Substitutions in a nanobody modelled against an IrrE N-terminal-like domain-containing protein

The target is an IrrE N-terminal-like domain-containing protein from Lactobacillaceae.

Target sequence: MQEIINSLFNYAFDHDIQVTYTDKLLAKTRSFADIPTRSIVINANEPNQRRLPLIIAHEISHVLQCDINDAKLNFSTALKPHYEQKANVNAIDLLIPFYVEEKELYQINVDEFMELFAIPSSWRDICITEMQKTNIS

Starting nanobody (the binder), numbered sequentially along the chain: QVQLVESGGALVQPGGSLRLSCAASGFTDRIQLIRWYRQAPGKEREWVAGMIVVVGRLSYEDSVKGRFTISRDDARNTVYLQMNSLKPEDTAVYYCNVLSFGEYWGQGTQVTVSS

The two are predicted to dock like this:
């Protein structure tokens, strides 16, 4: 788990994304992205620690789904359903390698992947779609 | 009921100064991000300055660095944008933007820099 979190932070740094990992927020406070500054703030007090990789990947994906020209976008544009959906898809794409590493195709199970990272059940179709893209030969 | 009210926009000559205010009320959750945006006629809205509240990090768009300063009065729950050395290119409607549980916008205040 910690190795995956460290890998996601390194991925963020490699993409010029500034990471603040803080225990100064209330447990209920959401982690967030600040797109104009290419910054993410991750709440270390997340009640479900297994979900931290998904949370980190999701905030990274908000920054990555906007190019440098989109740094001028207001958040109301970034909160539109299609931007949120893009961030969700990219977040799943970032997590899949950590699950499928060193697995054979018959060992891959979407429900096991979702349980590993505490992925919400409403995201199951995204997980299926993105895992199929990875496993189609 | 969450409200953001900008004020302080005016007509000013090049080289002049203005101080914009953003009064925040009705927030039940902590404010996480405070930002100023601006929109000139015929242009897209653009980010100008921001503060990540939990760490006190201030950031500025390159064209306003050294001229604009964002600050906060915690007692009055008010955010300020001090604008110095104003240029005609700074002419725009300036908007306050806040992230808390949700994202909120003010109605904007007009800044005009002209001879």
């Amino acid at each position: 788990m910690q190795e995956i979190i460290n890998s996601l932070f390194n991925y963020a740094f490699d993409h010029d994304i500034q990471v603040t990992y803080t225990d100064k927020l209330l447990a209920k406070t959401r982690s967030f992205a600040d797109i104009p500054t290419r910054s993410i703030v991750i709440n270390a007090n997340e009640p479900n620690q297994r979900r931290l990789p998904l949370i980190i990947a999701h905030e990274i994906s908000h920054v990555l789904q906007c190019d440098i020209n989109d740094a001028k976008l207001n958040f109301s544009t970034a909160l539109k359903p299609h931007y949120e959906q893009k961030a969700n898809v990219n977040a799943i794409d970032l997590l899949i390698p950590f699950y499928v590493e060193e697995k054979e195709l018959y060992q891959i199970n979407v429900d096991e992947f979702m349980e590993l990272f505490a992925i919400p059940s409403s995201w199951r179709d995204i997980c299926i779609t993105e895992m199929q893209k990875t496993n189609i030969s | 009921q969450v409200q953001l009210v900008e004020s302080g926009g005016a007509l000013v000559q090049p080289g002049g100064s203005l101080r914009l205010s953003c009064a925040a009320s009705g927030f039940t959750d902590r404010i996480q991000l405070i930002r100023w945006y601006r929109q000139a006629p015929g242009k897209e809205r653009e980010w100008v300055a921001g503060m990540i509240v939990v760490v006190g990090r201030l950031s500025y768009e390159d064209s306003v660095k050294g001229r604009f300063t964002i600050s906060r009065d915690d007692a009055r729950n008010t955010v300020y944008l001090q604008m110095n050395s104003l240029k005609p290119e700074d002419t725009a409607v300036y908007y306050c933007n806040v992230l808390s549980f949700g994202e909120y916008w003010g109605q904007g205040t007009q800044v005009t820099v002209s001879s």

All structures and outcomes described here are computed, and none comes from an experiment.

The starting design is the initial reference, and the first candidate puts leucine in place of its Arg35 (CDR1) and arginine in place of its Glu103 (CDR3). Arg35 forms a salt bridge with target Asp34 and rests on target Phe75, while Glu103 hydrogen-bonds to the backbone of target Phe75 and Ser76. The pair is predicted to diminish binding greatly and is dropped. No reliable complex emerges. Removing the salt bridge or reversing the charge beside that backbone could each be responsible.

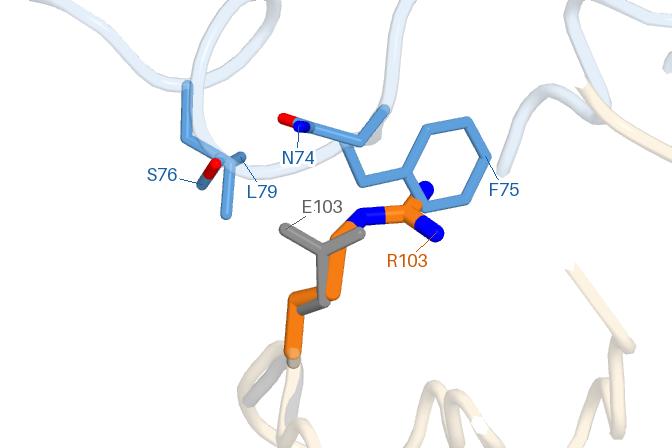
Arginine (orange) in place of binder Glu103 (gray), laid onto the reference pose, with target Asn74, Phe75, Ser76 and Leu79 (blue). These views use one predicted model apiece and draw its polar contacts as dashes; the discussion ignores those that don't recur across predictions.

Asparagine goes in place of binder Ile52, a CDR2 residue that only grazes target Phe32, Asp34, Ser39 and Val41. This is predicted to boost binding, and the candidate becomes the reference. Asn52 settles against target Phe32, as does binder Val54, while binder Val55 reaches target Thr20 and binder Arg30 reaches target Leu25. Some contacts lapse, including the hydrogen bond from binder Arg57 to target Thr20. An amide probably suits this partly polar spot and lets the loop sit closer.

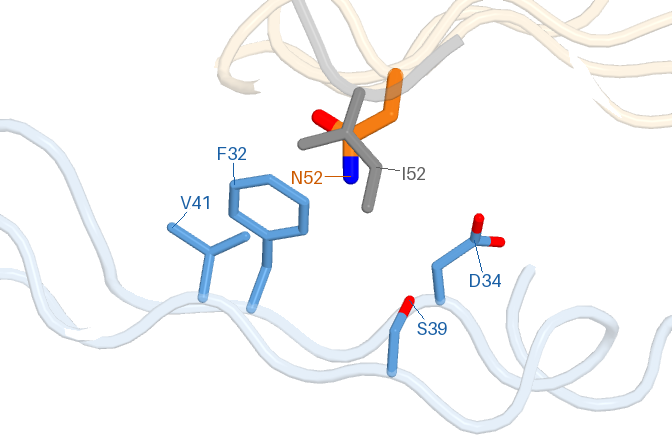
Asparagine in place of binder Ile52, with target Phe32, Asp34, Ser39 and Val41.

The next candidate has isoleucine in place of binder Gln32 (CDR1) and valine in place of binder Leu99 (CDR3). Both original residues lie against target Phe32, and Gln32 also hydrogen-bonds to the backbone of target Arg30. A large predicted drop in binding leaves the reference unchanged. The binder's placement is uncertain. Isoleucine cannot make the side-chain hydrogen bond, a plausible cost, though the two effects are not separated.

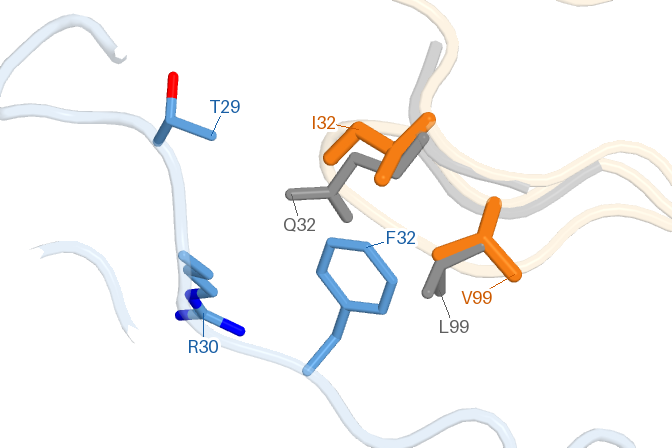
Isoleucine in place of binder Gln32 and valine in place of Leu99, laid onto the reference pose, with target Thr29, Arg30 and Phe32.

Isoleucine in place of binder Gln32 is now paired with isoleucine in place of Val54, which sits in CDR2 against target Leu25 and Phe32. Binding is again predicted to diminish sharply, and neither substitution is kept. There is no dependable pose to inspect, but suspicion falls on the shared loss of the glutamine.

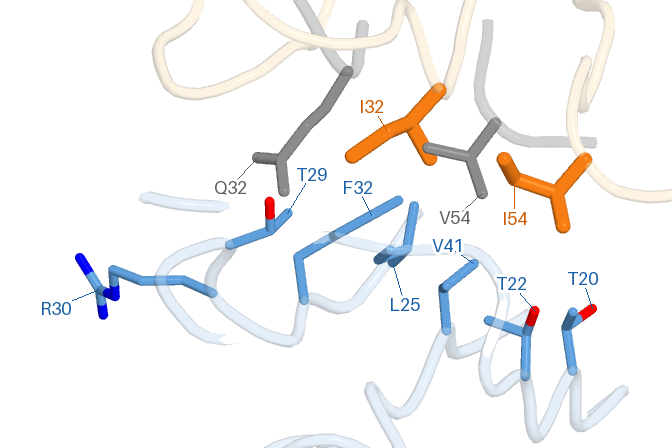
Isoleucine in place of binder Gln32 and Val54, with target Leu25, Arg30 and Phe32.

Another candidate carries aspartate in place of binder Leu33 (CDR1) and threonine in place of Asn97 (CDR3). Leu33 covers target Phe32 and Asp34, whereas Asn97 has no lasting contact. These are predicted to diminish binding severely and are set aside. The complex is poorly defined. Aspartate would remove a nonpolar contact and bring like charges together at target Asp34, although the threonine may also contribute.

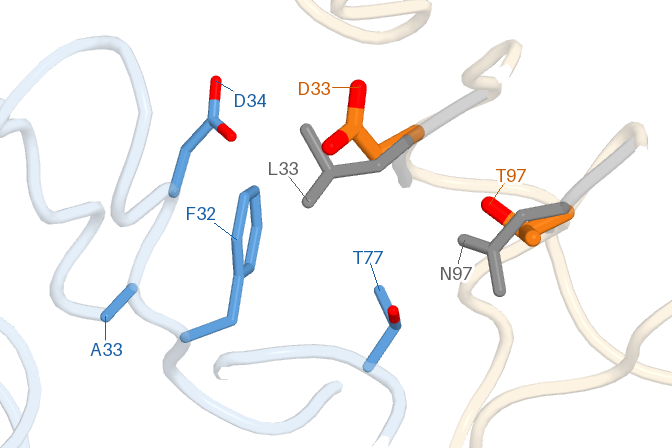
Aspartate in place of binder Leu33 and threonine in place of Asn97, laid onto the reference pose, with target Phe32, Asp34 and Thr77.

Isoleucine in place of binder Gln32, the partner of target Arg30 and Phe32, next comes with aspartate in place of Ser59, a CDR2 residue that just brushes target Thr37. The prediction is for greatly diminished binding, so the reference stands. No convincing pose is found. The same result with different companions implicates the change at Gln32, without isolating it.

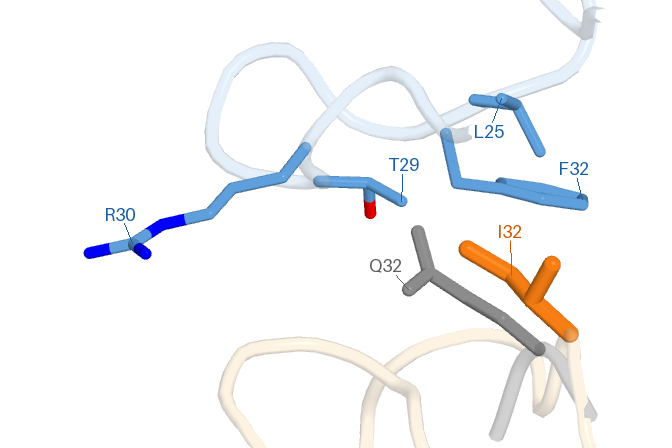
Isoleucine in place of binder Gln32, with target Leu25, Thr29, Arg30 and Phe32.

Proline in place of binder Val54 is combined with asparagine in place of Phe101 (CDR3). The valine touches target Leu25 and Phe32, and the phenylalanine leans on target Arg30. This combination is predicted to diminish binding markedly and is discarded. Pro54 keeps the valine's partners, but Asn101 hardly reaches target Arg30, and binder Arg30 leaves target Leu25. These modest changes do not fully explain the loss; proline may also constrain CDR2 unfavorably.

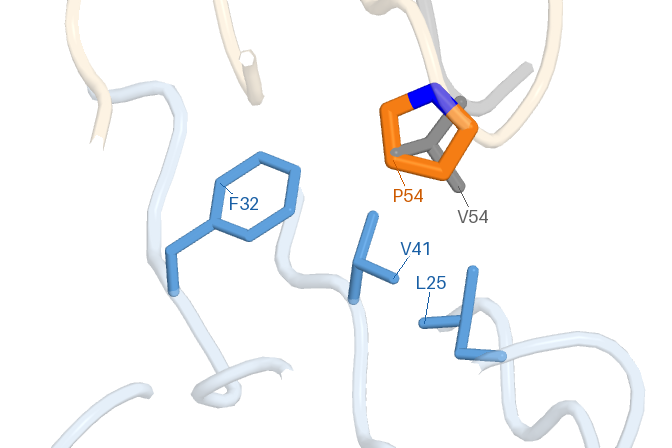
Proline in place of binder Val54, with target Leu25, Phe32 and Val41.

A single substitution follows, isoleucine in place of binder Leu33, which lies over target Phe32 and Asp34. It is predicted to diminish binding greatly and is not retained. The model cannot place this binder with confidence. Isoleucine matches leucine in size but branches nearer the backbone, so shape appears to matter here.

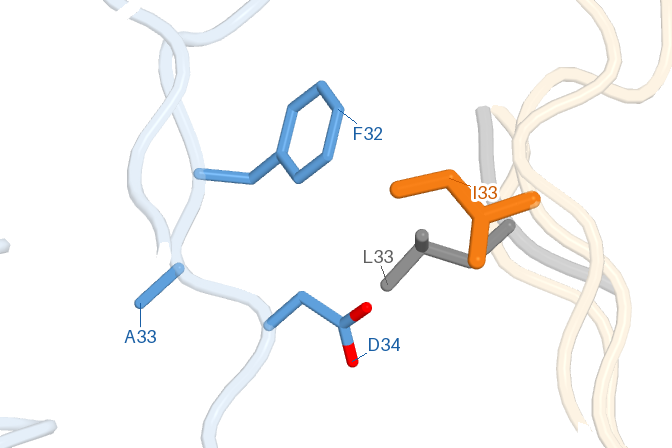
Isoleucine in place of binder Leu33, laid onto the reference pose, with target Phe32, Ala33 and Asp34.

Tryptophan is introduced in place of both Arg35 and Phe101 of the binder. In the current reference Arg35 no longer holds a steady contact, and Phe101 rests on target Arg30. Predicted binding diminishes steeply, and the reference is kept. No trustworthy pose results. The bulky indole may be hard to accommodate at either site.

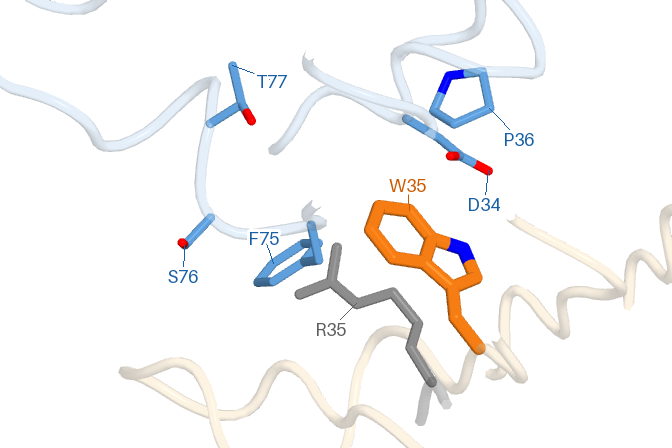
Tryptophan in place of binder Arg35, with target Asp34, Pro36 and Phe75.

Phenylalanine is tried in place of binder Leu33, again facing target Phe32 and Asp34. This candidate is predicted to diminish binding heavily and goes no further. Its docking is unresolved. A rigid ring is probably too large for the space that leucine fills.

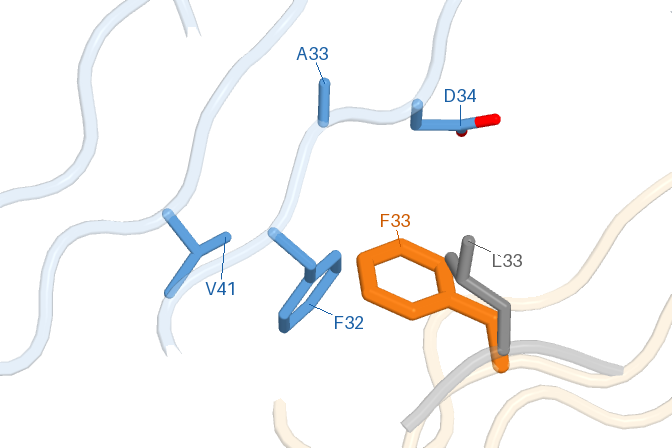
Phenylalanine in place of binder Leu33, laid onto the reference pose, with target Phe32, Asp34 and Val41.

Alanine in place of binder Val54 shortens the side chain that meets target Leu25 and Phe32. The substitution is predicted to diminish binding strongly and is left behind. The model offers no firm pose. A methyl group is likely too small to span these nonpolar residues.

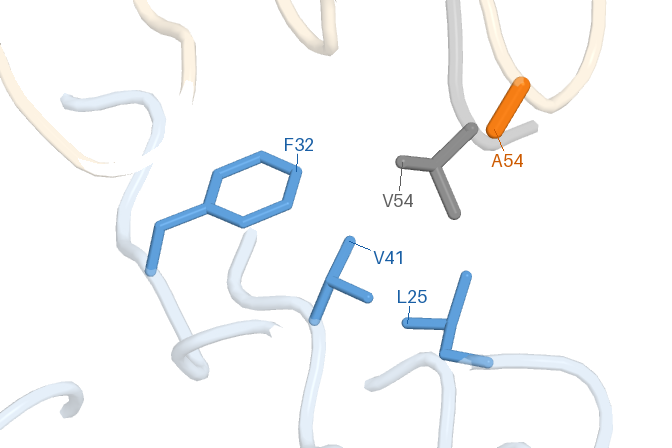
Alanine in place of binder Val54, laid onto the reference pose, with target Leu25, Phe32 and Val41.

The next substitution is aspartate in place of binder Asn52, which contacts target Phe32. Binding is predicted to diminish drastically, so asparagine stays. No well-defined complex forms in the model. The two side chains have nearly the same shape, which points to charge: a carboxylate would lie near target Asp34 and could not donate a hydrogen bond.

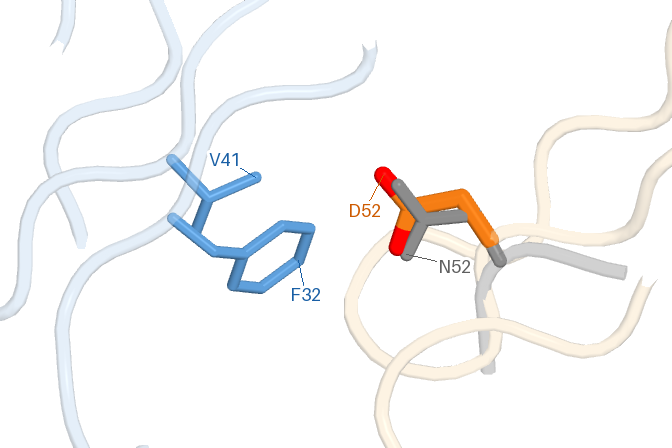
Aspartate in place of binder Asn52, with target Phe32 and Val41.

Tyrosine in place of binder Arg35, which lacks a steady partner, accompanies isoleucine in place of Val54, which touches target Leu25 and Phe32. Together they are predicted to boost binding, and this candidate becomes the reference. Tyr35 hydrogen-bonds to target Asp34 and lies against target Pro36, while Ile54 keeps the valine's contacts. Binder Asn52 gains a hydrogen bond to target Asp34 and binder Arg57 meets target Thr37, though binder Arg30 loses target Leu25. Tyrosine plausibly fits by offering a hydroxyl to the carboxylate and a ring to the proline, but isoleucine may share the credit.

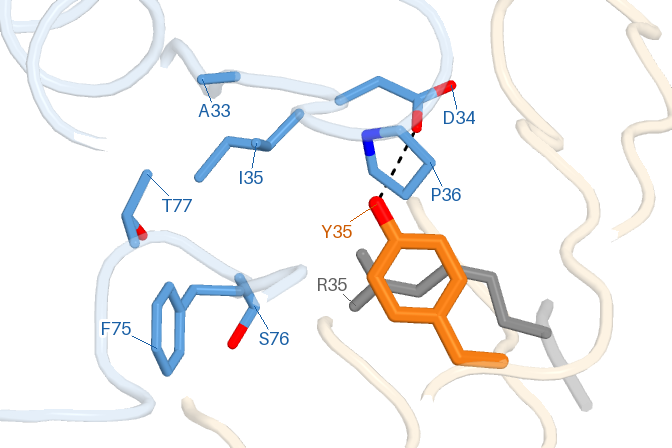
Tyrosine in place of binder Arg35, with target Asp34, Pro36 and Phe75.

Proline then goes in place of binder Leu33, still seated on target Phe32 and Asp34. A large loss of binding is predicted, and leucine is retained. The binder has no assured position. Proline lacks leucine's reach and may distort the backbone beside binder Gln32.

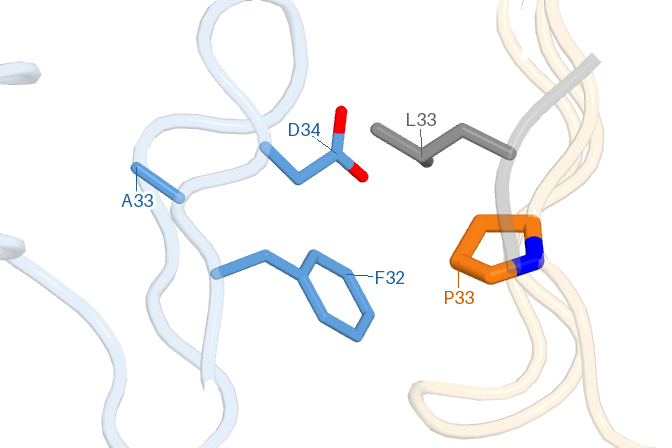
Proline in place of binder Leu33, with target Phe32, Ala33 and Asp34.

Glutamate is tested in place of binder Phe101, which rests on target Arg30 and hydrogen-bonds to it through its own backbone. Binding is predicted to stay about the same, and the reference does not change. Glu101 finds no steady partner, and the salt bridge from binder Asp29 to target Lys28 disappears. Meanwhile binder Glu61 forms a salt bridge with target Lys72, and binder Glu44 touches target Leu73. Gains and losses may cancel, and the aromatic ring seems dispensable.

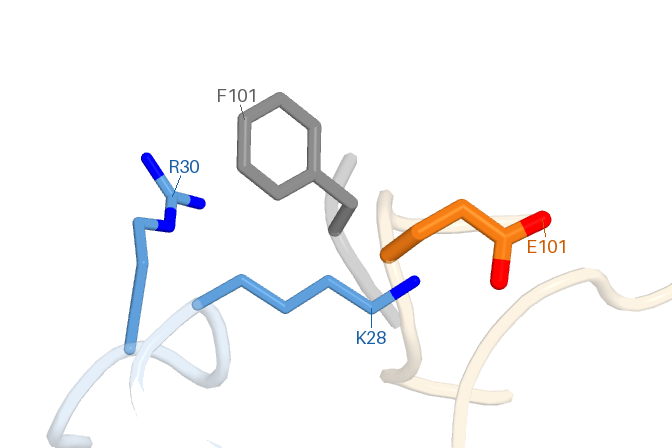
Glutamate in place of binder Phe101, with target Lys28 and Arg30.

One candidate brings threonine in place of binder Asn52 and glutamate in place of Asn97. Asn52 touches target Phe32 and hydrogen-bonds to target Asp34, while Asn97 makes no regular contact. The pair is predicted to diminish binding greatly and is not adopted. The pose is unreliable. Threonine may be too short to reach Asp34, or the added charge at position 97 may be poorly tolerated.

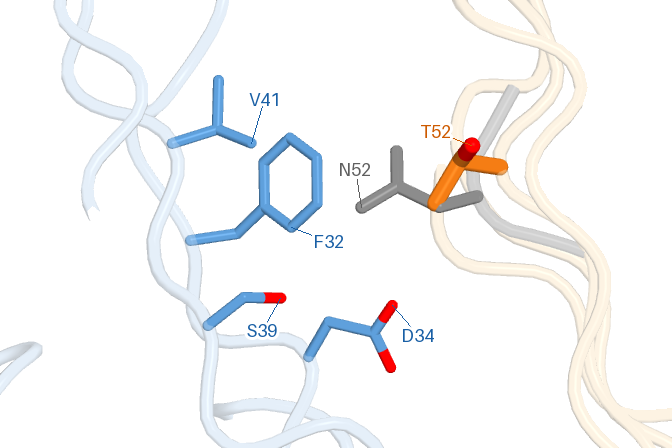
Threonine in place of binder Asn52, laid onto the reference pose, with target Phe32, Asp34, Ser39 and Val41.

Aspartate in place of binder Tyr35 is joined by tyrosine in place of Glu103. Tyr35 engages target Asp34 and Pro36, and Glu103 hydrogen-bonds to target Ser76. With binding predicted to diminish sharply, the reference holds. No credible pose is obtained. Repulsion from target Asp34 is one likely cause, and losing the carboxylate beside target Ser76 is another.

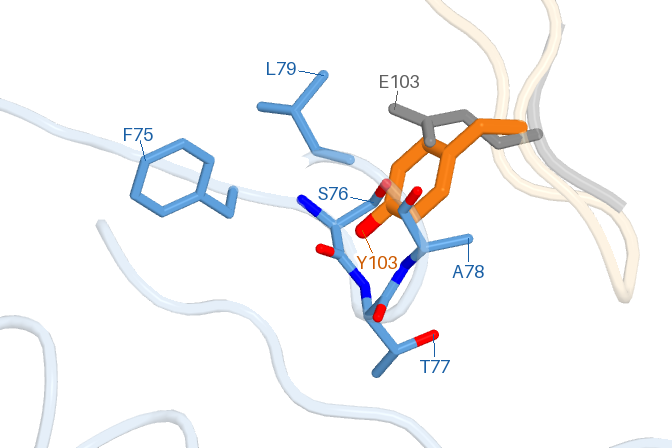
Tyrosine in place of binder Glu103, laid onto the reference pose, with target Phe75, Ser76, Ala78 and Leu79.

Valine in place of binder Leu99 is paired with glutamine in place of Phe101. Leu99 touches target Phe32, and Phe101 contacts target Arg30. These CDR3 substitutions are predicted to boost binding, and both are carried forward. Val99 has no steady target contact, while Gln101 hydrogen-bonds to the backbone of target Lys28. The long, neutral amide may suit this polar loop, but neither substitution is tested alone. The tolerance of valine here adds to the suspicion that losing Gln32 caused the earlier drop.

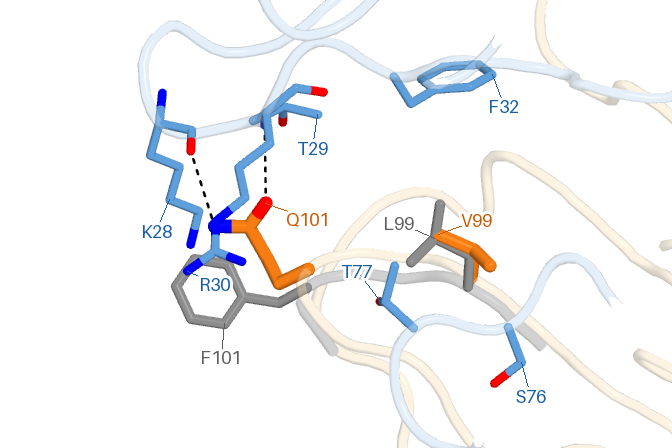
Glutamine in place of binder Phe101 and valine in place of Leu99, with target Lys28, Arg30 and Phe32.

This candidate is the best overall. It carries Tyr35, Asn52, Ile54, Val99 and Gln101, which together are predicted to boost binding greatly over the starting design, and its interface is modelled with confidence.

Final sequence: QVQLVESGGALVQPGGSLRLSCAASGFTDRIQLIYWYRQAPGKEREWVAGMNVIVGRLSYEDSVKGRFTISRDDARNTVYLQMNSLKPEDTAVYYCNVVSQGEYWGQGTQVTVSS

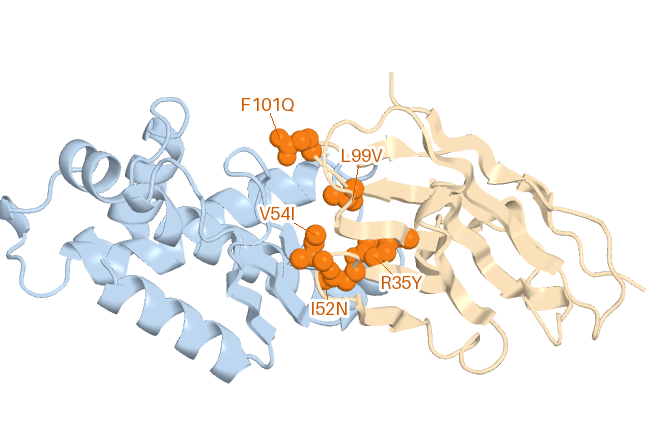
The whole final complex, with the target pale blue, the binder pale orange and the side chains that differ from the start as orange spheres.

The predictions favor a binder centered on target Phe32 and Asp34. Binder position 33 covers both and prefers leucine to isoleucine, phenylalanine or proline. Position 54 needs enough nonpolar bulk for target Leu25 and Phe32, as valine or isoleucine provides. Target Asp34 is well served by neutral hydrogen-bond donors, asparagine at binder position 52 and tyrosine at 35, the latter also covering target Pro36.

Around this core, the favored side chains are polar. Binder Gln32 and Gln101 hydrogen-bond to the backbone of target Arg30 and Lys28, respectively, binder Asp29 pairs with the charge of that lysine, and binder Glu103 bonds to target Ser76 and Ala78. Binder framework residues Tyr37, Glu44 to Trp47 and Trp105 line the target from Leu73 to Lys80, though their importance is untested. The predictions argue against acidic residues facing target Asp34, alanine at binder position 54 and any of the tested replacements for binder Leu33. On the weaker evidence of paired substitutions, they also favor keeping binder Gln32 and Glu103.